The target is a dual specificity protein phosphatase from Pancrustacea.

Target sequence: MRRVTWRDNDRDFRQPLPGGETTGAELTYALYETKTEFQPLPGSSYDPNIKDLQYFRAHQKIDCDEVYPRIYIGNGVTAKNKKYLEMLGITHLLNAAEGKRFGFVNTDSDYYADTNIKYYGILVTDLPTADISKYFYTVADFIDEAMSTGGKAFVHCMQGVSRSATCVLAYLMIKKKMLAVDALRMIRVCRDVHPNAGFLEQLARLDNRLRRQQLKSRC

Starting minibinder sequence: SEEEELERFYATYQRLNRAARMPRPSEVRPIYEALKRLKKALKEAIARYEAKGKLSDEQQELYEFSKILLNAVEVTMKNFPALKAYGATL

All structures and binding outcomes here are computed predictions, not experimental measurements.

## Trial 1: p.Glu61Met

In the starting design, the current lead, Glu61 on helix 3 forms a salt bridge with target Arg101. Would p.Glu61Met help or hurt the interaction?

Prediction: Hurt. The variant cannot be placed on the target with confidence, so the lead stands. Methionine has no charge to pair with arginine, which probably costs the binder a useful attraction.

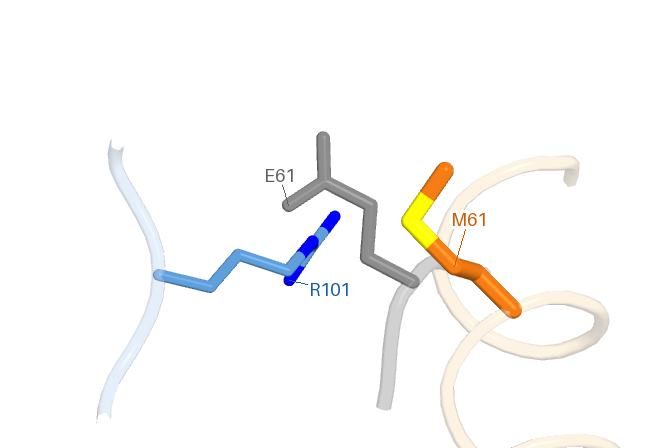
The p.Glu61Met site beside target Arg101, with the old side chain in gray, the new one in orange and the target residue in blue. Throughout, dashed lines are the polar contacts of just the one model drawn; the text goes by what most predictions agree on, which may be fewer bonds.

## Trial 2: p.Val75Asn

Binder Val75, on helix 3, has no consistent contact with the target. What is the binding verdict on p.Val75Asn?

Prediction: Unfavorable, with weaker binding expected than for the current lead. No reliable bound arrangement emerges, so contacts cannot explain the result. Asparagine's low preference for helices may contribute.

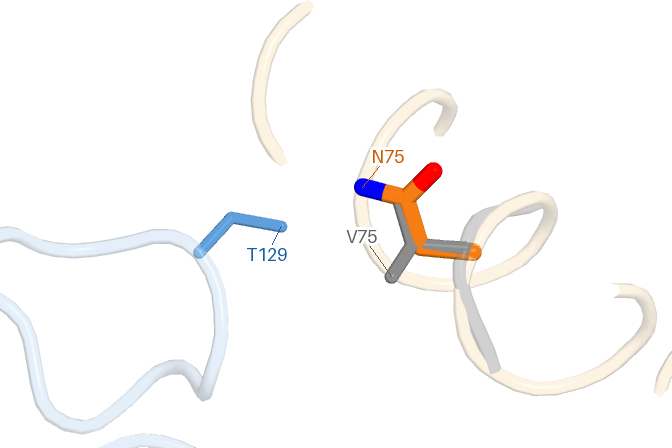
The p.Val75Asn variant laid onto the earlier design's pose, with target Thr129.

## Trial 3: p.Glu7Leu

Binder Glu7, on helix 1, rests against target Phe102. Does p.Glu7Leu improve binding?

Prediction: No, modelled binding is worse, and the starting design remains the current lead. Leucine might seem a natural partner for an aromatic ring, but the variant's placement is uncertain, leaving no dependable contacts to interpret.

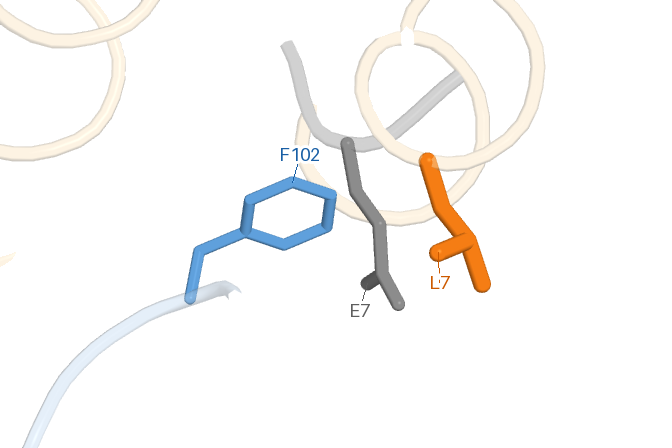
The p.Glu7Leu site with target Phe102.

## Trial 4: p.Ile68Glu

Binder Ile68, on helix 3, lies against target Leu127. Is p.Ile68Glu any cause for concern?

Prediction: No, it is expected to enhance binding greatly, and the variant becomes the current lead. Glu68 still meets Leu127, now joined by binder Ala72, while binder Glu3 loses its salt bridge to target Arg101. These changes do not readily explain so large a gain. Possibly the position is partly exposed, letting glutamate's methylene groups touch the leucine while its charge stays in water.

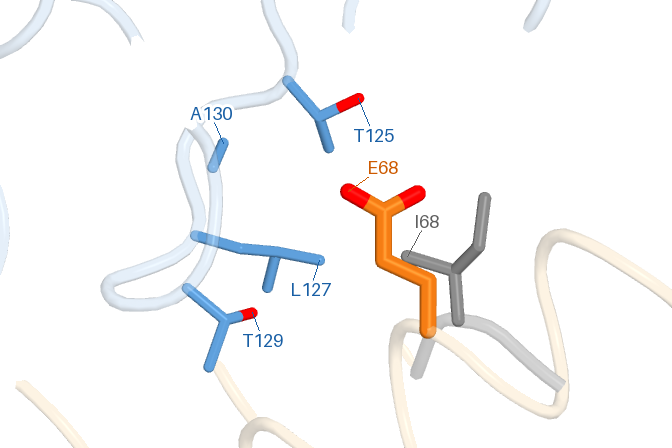
The p.Ile68Glu site with target Thr125, Leu127, Thr129 and Ala130.

## Trial 5: p.Glu68Leu

The binder's new Glu68 contacts target Leu127. Would p.Glu68Leu help or hurt?

Prediction: Hurt, so Glu68 stays. Leu68 touches target Thr125, Leu127 and Thr129, with a backbone hydrogen bond to Thr129. Elsewhere, contacts are traded: for example, binder Glu3 regains target Arg101, while binder Val75 loses a contact with Thr129. With both isoleucine and leucine trailing glutamate, polarity seems to matter more here than extra hydrophobic contact.

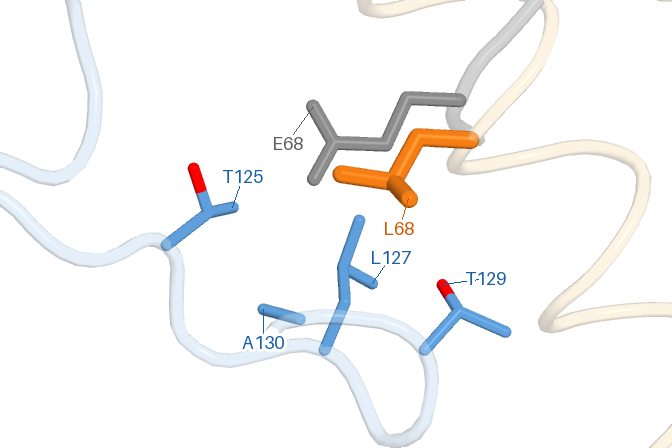
The p.Glu68Leu site with target Thr125, Leu127, Thr129 and Ala130.

## Trial 6: p.Ala72Asn

Binder Ala72, on helix 3, sits against Leu127 and Pro128 in a target loop. What is the verdict on p.Ala72Asn?

Prediction: Favorable, with stronger computed binding, so Asn72 joins Glu68 in the current lead. Asn72 contacts target Leu127 and hydrogen bonds to both the backbone and side chain of Thr129. Binder Tyr10 gains a hydrogen bond to the backbone of target Asp126, binder Gln14 switches from that backbone to the Asp126 side chain, and binder Arg21 bonds to target Thr28. The amide probably helps by satisfying polar loop groups that a methyl group cannot.

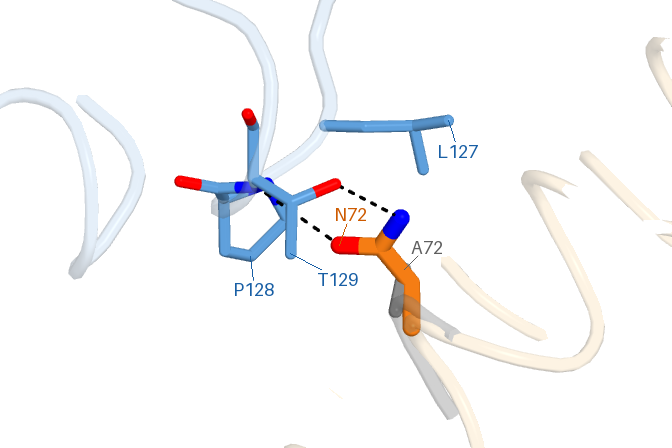
The p.Ala72Asn site with target Leu127, Pro128 and Thr129.

## Trial 7: p.Glu3Tyr

In the current lead, Glu3 on helix 1 leans on target Phe102. Does p.Glu3Tyr improve binding?

Prediction: No, binding is expected to weaken. Tyr3 also touches Phe102, and binder Met22 reaches target Tyr29, but the hydrogen bonds from binder Gln14 to target Asp126 and from binder Arg21 to target Thr28 disappear. The ring may subtly alter how helix 1 sits.

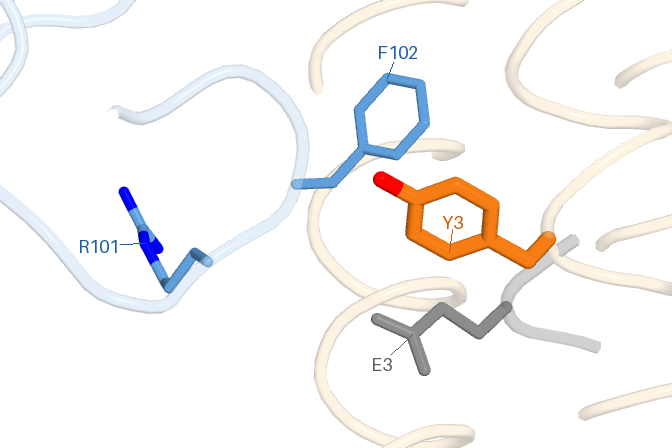
The p.Glu3Tyr site with target Arg101 and Phe102.

## Trial 8: p.Glu3Asp

Binder Glu3 therefore remains against target Phe102. Should p.Glu3Asp raise any worry about binding?

Prediction: Yes, binding is predicted to worsen sharply. Asp3 keeps the Phe102 contact, while binder Arg21 loses its bond to target Thr28, a small change for such a drop. Charge alone is apparently insufficient. Glutamate's length and its greater helix preference than either aspartate or tyrosine may both count.

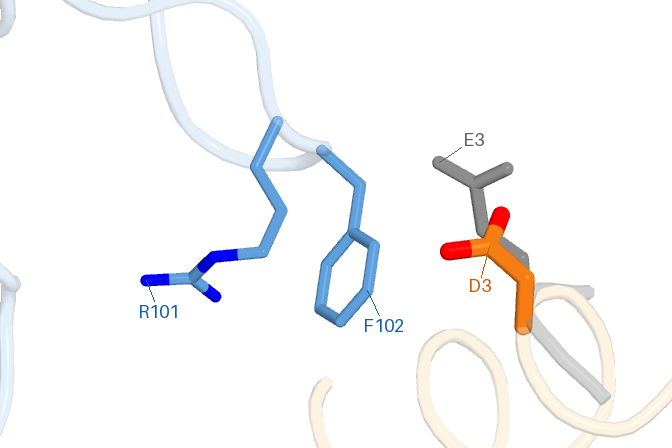
The p.Glu3Asp site with target Arg101 and Phe102.

## Trial 9: p.Glu2Asp

Binder Glu2, at the start of helix 1, makes no lasting target contact. Would p.Glu2Asp help or hurt?

Prediction: Neither, really, and the current lead is kept. Asp2 does not engage the target either, which probably explains why shortening this side chain matters so little.

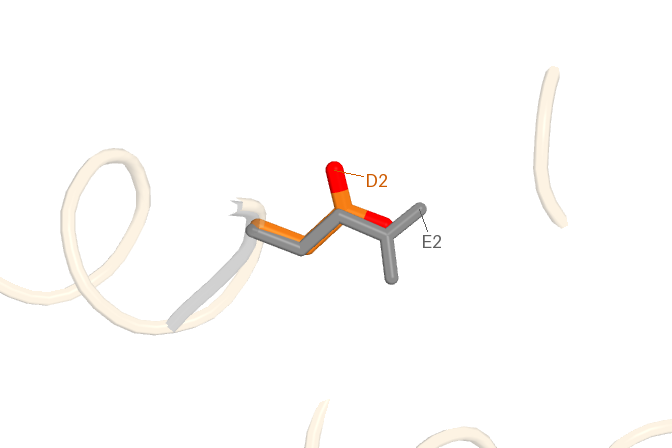
The p.Glu2Asp site, with no target residue close enough to be drawn.

## Trial 10: p.Phe65Tyr

Binder Phe65, on helix 3, nestles among target Phe102, Thr125 and Leu127. What is the binding verdict on p.Phe65Tyr?

Prediction: Unfavorable, with much weaker binding expected. Tyr65 keeps Phe102 and Leu127 but loses Thr125, and the binder shifts on the target. Hydrogen bonds from binder Tyr10 and Gln14 to target Asp126 vanish, as does that from binder Arg21 to target Thr28. This largely nonpolar patch probably accommodates the added hydroxyl poorly.

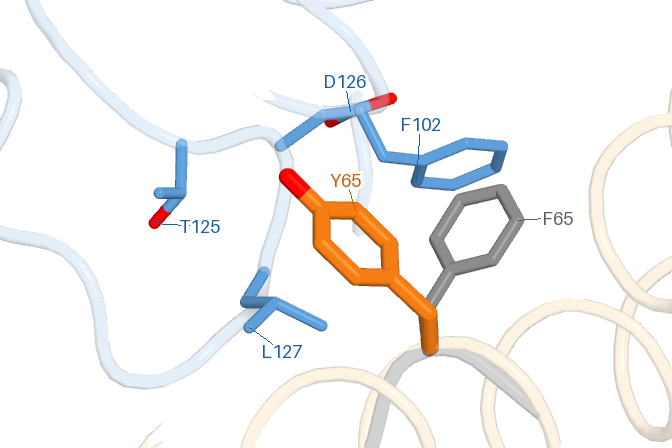
The p.Phe65Tyr site, with the old binder laid onto the new pose, beside target Phe102, Thr125, Asp126 and Leu127.

## Trial 11: p.Glu7Phe

Glu7 of the current lead lies alongside target Phe102. Does p.Glu7Phe improve binding?

Prediction: No, modelled binding is far worse. Phe7 maintains the contact, and binder Arg21, Met22 and Glu61 pick up target Asn196, Tyr29 and Arg101, respectively, although Arg21 loses its bond to target Thr28. The contacts do not account for the size of the loss. Taken with the earlier leucine, the result suggests that this position prefers a polar side chain.

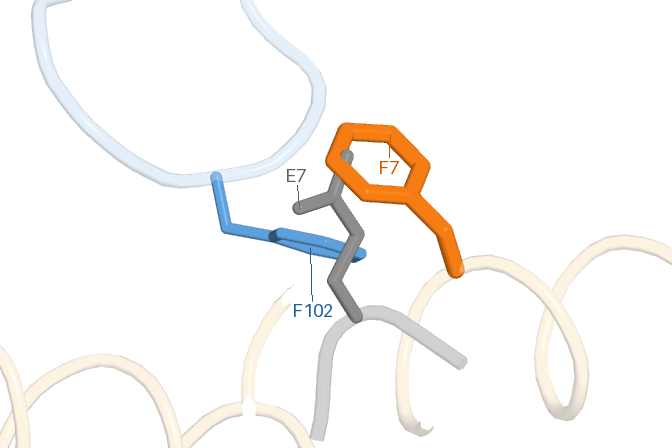
The p.Glu7Phe site with target Phe102.

## Trial 12: p.Tyr10Met

Binder Tyr10, on helix 1, touches target Phe102, Thr125 and Leu127 and hydrogen bonds to the Asp126 backbone. Is there reason to worry about p.Tyr10Met?

Prediction: Yes, binding is expected to worsen. Met10 retains Phe102 and Leu127 but loses Thr125 and the hydrogen bond. Gains elsewhere, including a bond from binder Gln14 to the same backbone, do not compensate. Tyrosine likely suits this spot because it supplies both a broad ring and a hydrogen bond donor.

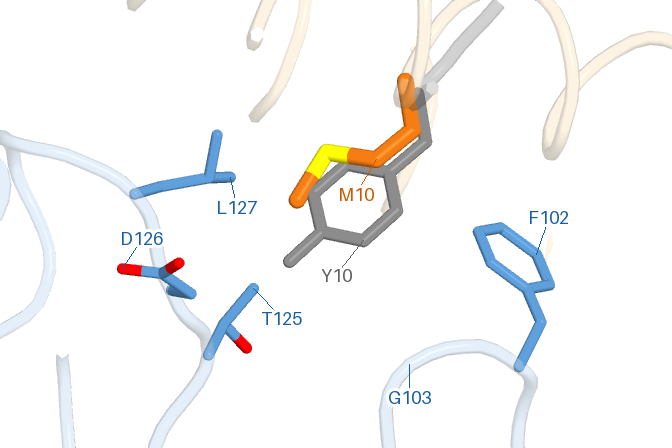
The p.Tyr10Met site with target Phe102, Gly103, Thr125, Asp126 and Leu127.

## Trial 13: p.Phe65Glu

The current lead still has Phe65 against target Phe102, Thr125 and Leu127. Would p.Phe65Glu help or hurt?

Prediction: Hurt, and badly. The variant has no trustworthy placement on the target. Glutamate removes the ring and brings a charge to a hydrophobic patch, so this result and the tyrosine one both point to a need for a nonpolar side chain.

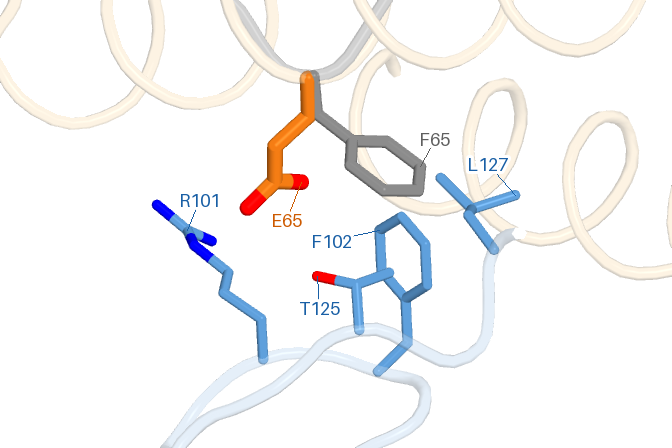
The p.Phe65Glu variant laid onto the earlier design's pose, with target Arg101, Phe102, Thr125 and Leu127.

## Trial 14: p.Glu7Leu

Binder Glu7 still touches target Phe102. What is the verdict on p.Glu7Leu now that the current lead carries Glu68 and Asn72?

Prediction: Unfavorable, with far weaker computed binding. Leu7 meets Phe102 and binder Glu61 gains contact with target Arg101, while binder Arg21 loses its bond to target Thr28. Again the contacts explain little, but hydrophobic replacements fare poorly in both backgrounds, suggesting that glutamate's charge or polarity is useful.

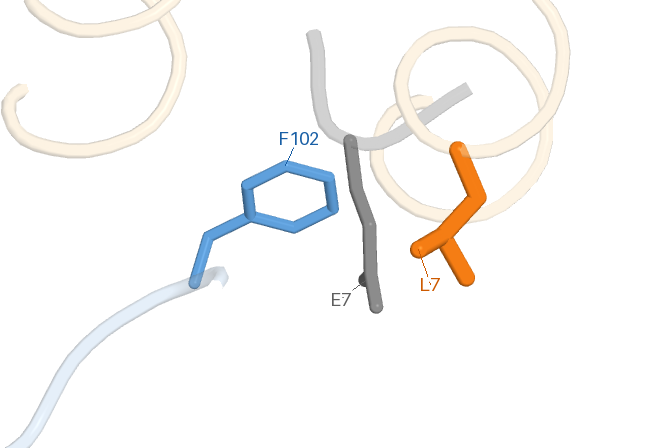
The p.Glu7Leu site beside target Phe102.

## Trial 15: p.Leu6Lys

Binder Leu6, on helix 1, presses against target Phe102. Does p.Leu6Lys improve binding?

Prediction: No, binding is expected to be much worse, and no convincing complex emerges. A flexible, charged lysine is probably a poor substitute for leucine's compact hydrophobic surface beside the ring.

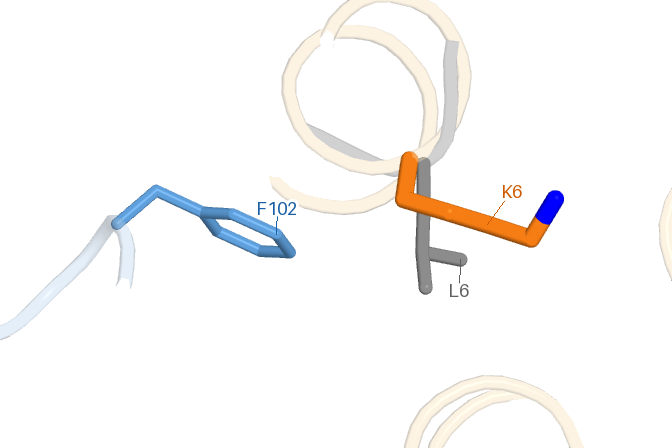
The p.Leu6Lys variant laid onto the earlier design's pose, with target Phe102.

## Trial 16: p.Gln14Met

Binder Gln14, on helix 1, hydrogen bonds to target Asp126. Is p.Gln14Met any cause for concern?

Prediction: Yes, predicted binding falls steeply. Met14 only grazes target Asp126, Leu127 and Asn196. Methionine is similar in size to glutamine but cannot donate a hydrogen bond to the carboxylate, which is the likely reason.

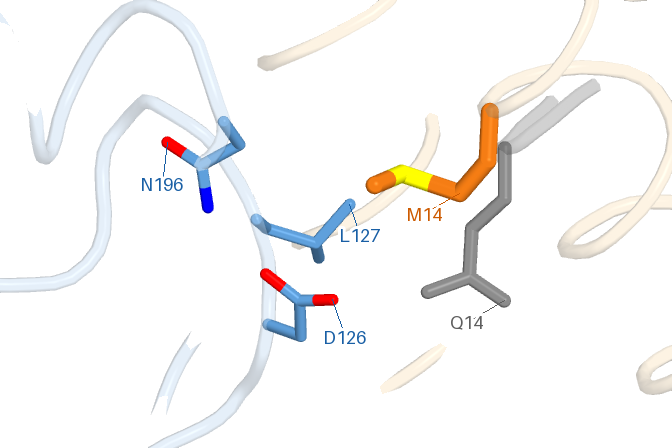
The p.Gln14Met site with target Asp126, Leu127 and Asn196.

## Trial 17: p.Leu6Phe

The current lead retains Leu6 against target Phe102. Would p.Leu6Phe help or hurt?

Prediction: Hurt, by a wide margin. Phe6 merely brushes Phe102, and binder Arg21 loses its bond to target Thr28. Together with the lysine result, this suggests that the site needs leucine's shape as well as its hydrophobicity.

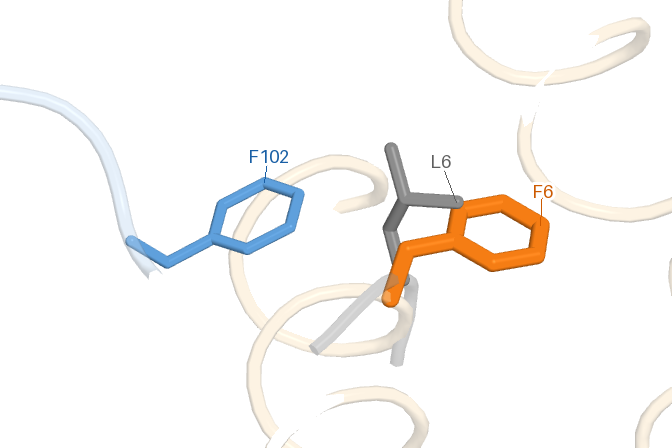
The p.Leu6Phe site with target Phe102.

## Trial 18: p.Asn17Glu

Binder Asn17, on helix 1, makes only glancing contact with target Pro128. What is the binding verdict on p.Asn17Glu?

Prediction: Favorable, with stronger binding expected, and the variant becomes the current lead. Glu17 settles against target Pro128 and Asn196 and hydrogen bonds to the backbone of target Ala197. Binder Arg18 gains a backbone hydrogen bond with target Tyr32, binder Met22 meets target Tyr29, and binder Arg21 trades its hydrogen bond to target Thr28 for a packing contact. The longer side chain probably lets the carboxylate reach a backbone NH that asparagine cannot.

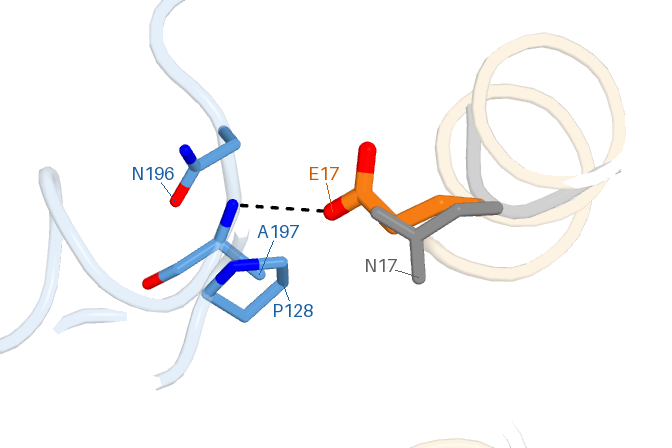
The p.Asn17Glu site with target Pro128, Asn196 and Ala197.

## The best design and what the target wants

The best design overall carries p.Asn17Glu, p.Ile68Glu and p.Ala72Asn. It is predicted to bind far better than the starting design, and its interface is modelled with confidence.

Final sequence: SEEEELERFYATYQRLERAARMPRPSEVRPIYEALKRLKKALKEAIARYEAKGKLSDEQQELYEFSKELLNNVEVTMKNFPALKAYGATL

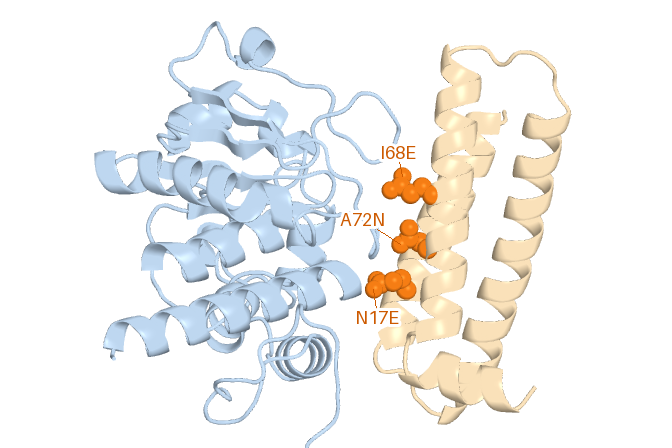
The whole final complex, with the target in pale blue, the binder in pale orange and the side chains that differ from the start as orange spheres.

The predictions favor a closely fitted hydrophobic core over target Phe102 and Leu127. The binder supplies it through a branched aliphatic Leu6, a nonpolar aromatic Phe65, and Tyr10, which also bonds to the backbone of target Asp126.

Around that core, they favor polar side chains: binder Asn72 bonding to target Thr129, binder Glu17 reaching the backbone of target Ala197, and glutamates at binder positions 3, 7 and 68. Glutamine is preferred to methionine at binder position 14, although it is not among the final design's steady contacts. Binder Arg18, Arg21 and Met22 extend the interface to the target helix bearing Thr28, Tyr29 and Tyr32, but no trial tests them directly.

The predictions argue against charge or added bulk at binder positions 6 and 65, hydrophobic replacements at 7 and 68, aspartate or tyrosine at 3, and removing the hydrogen bond donors at 10 and 14. They favor matching each side chain's shape and polarity to its surroundings over simply adding contacts.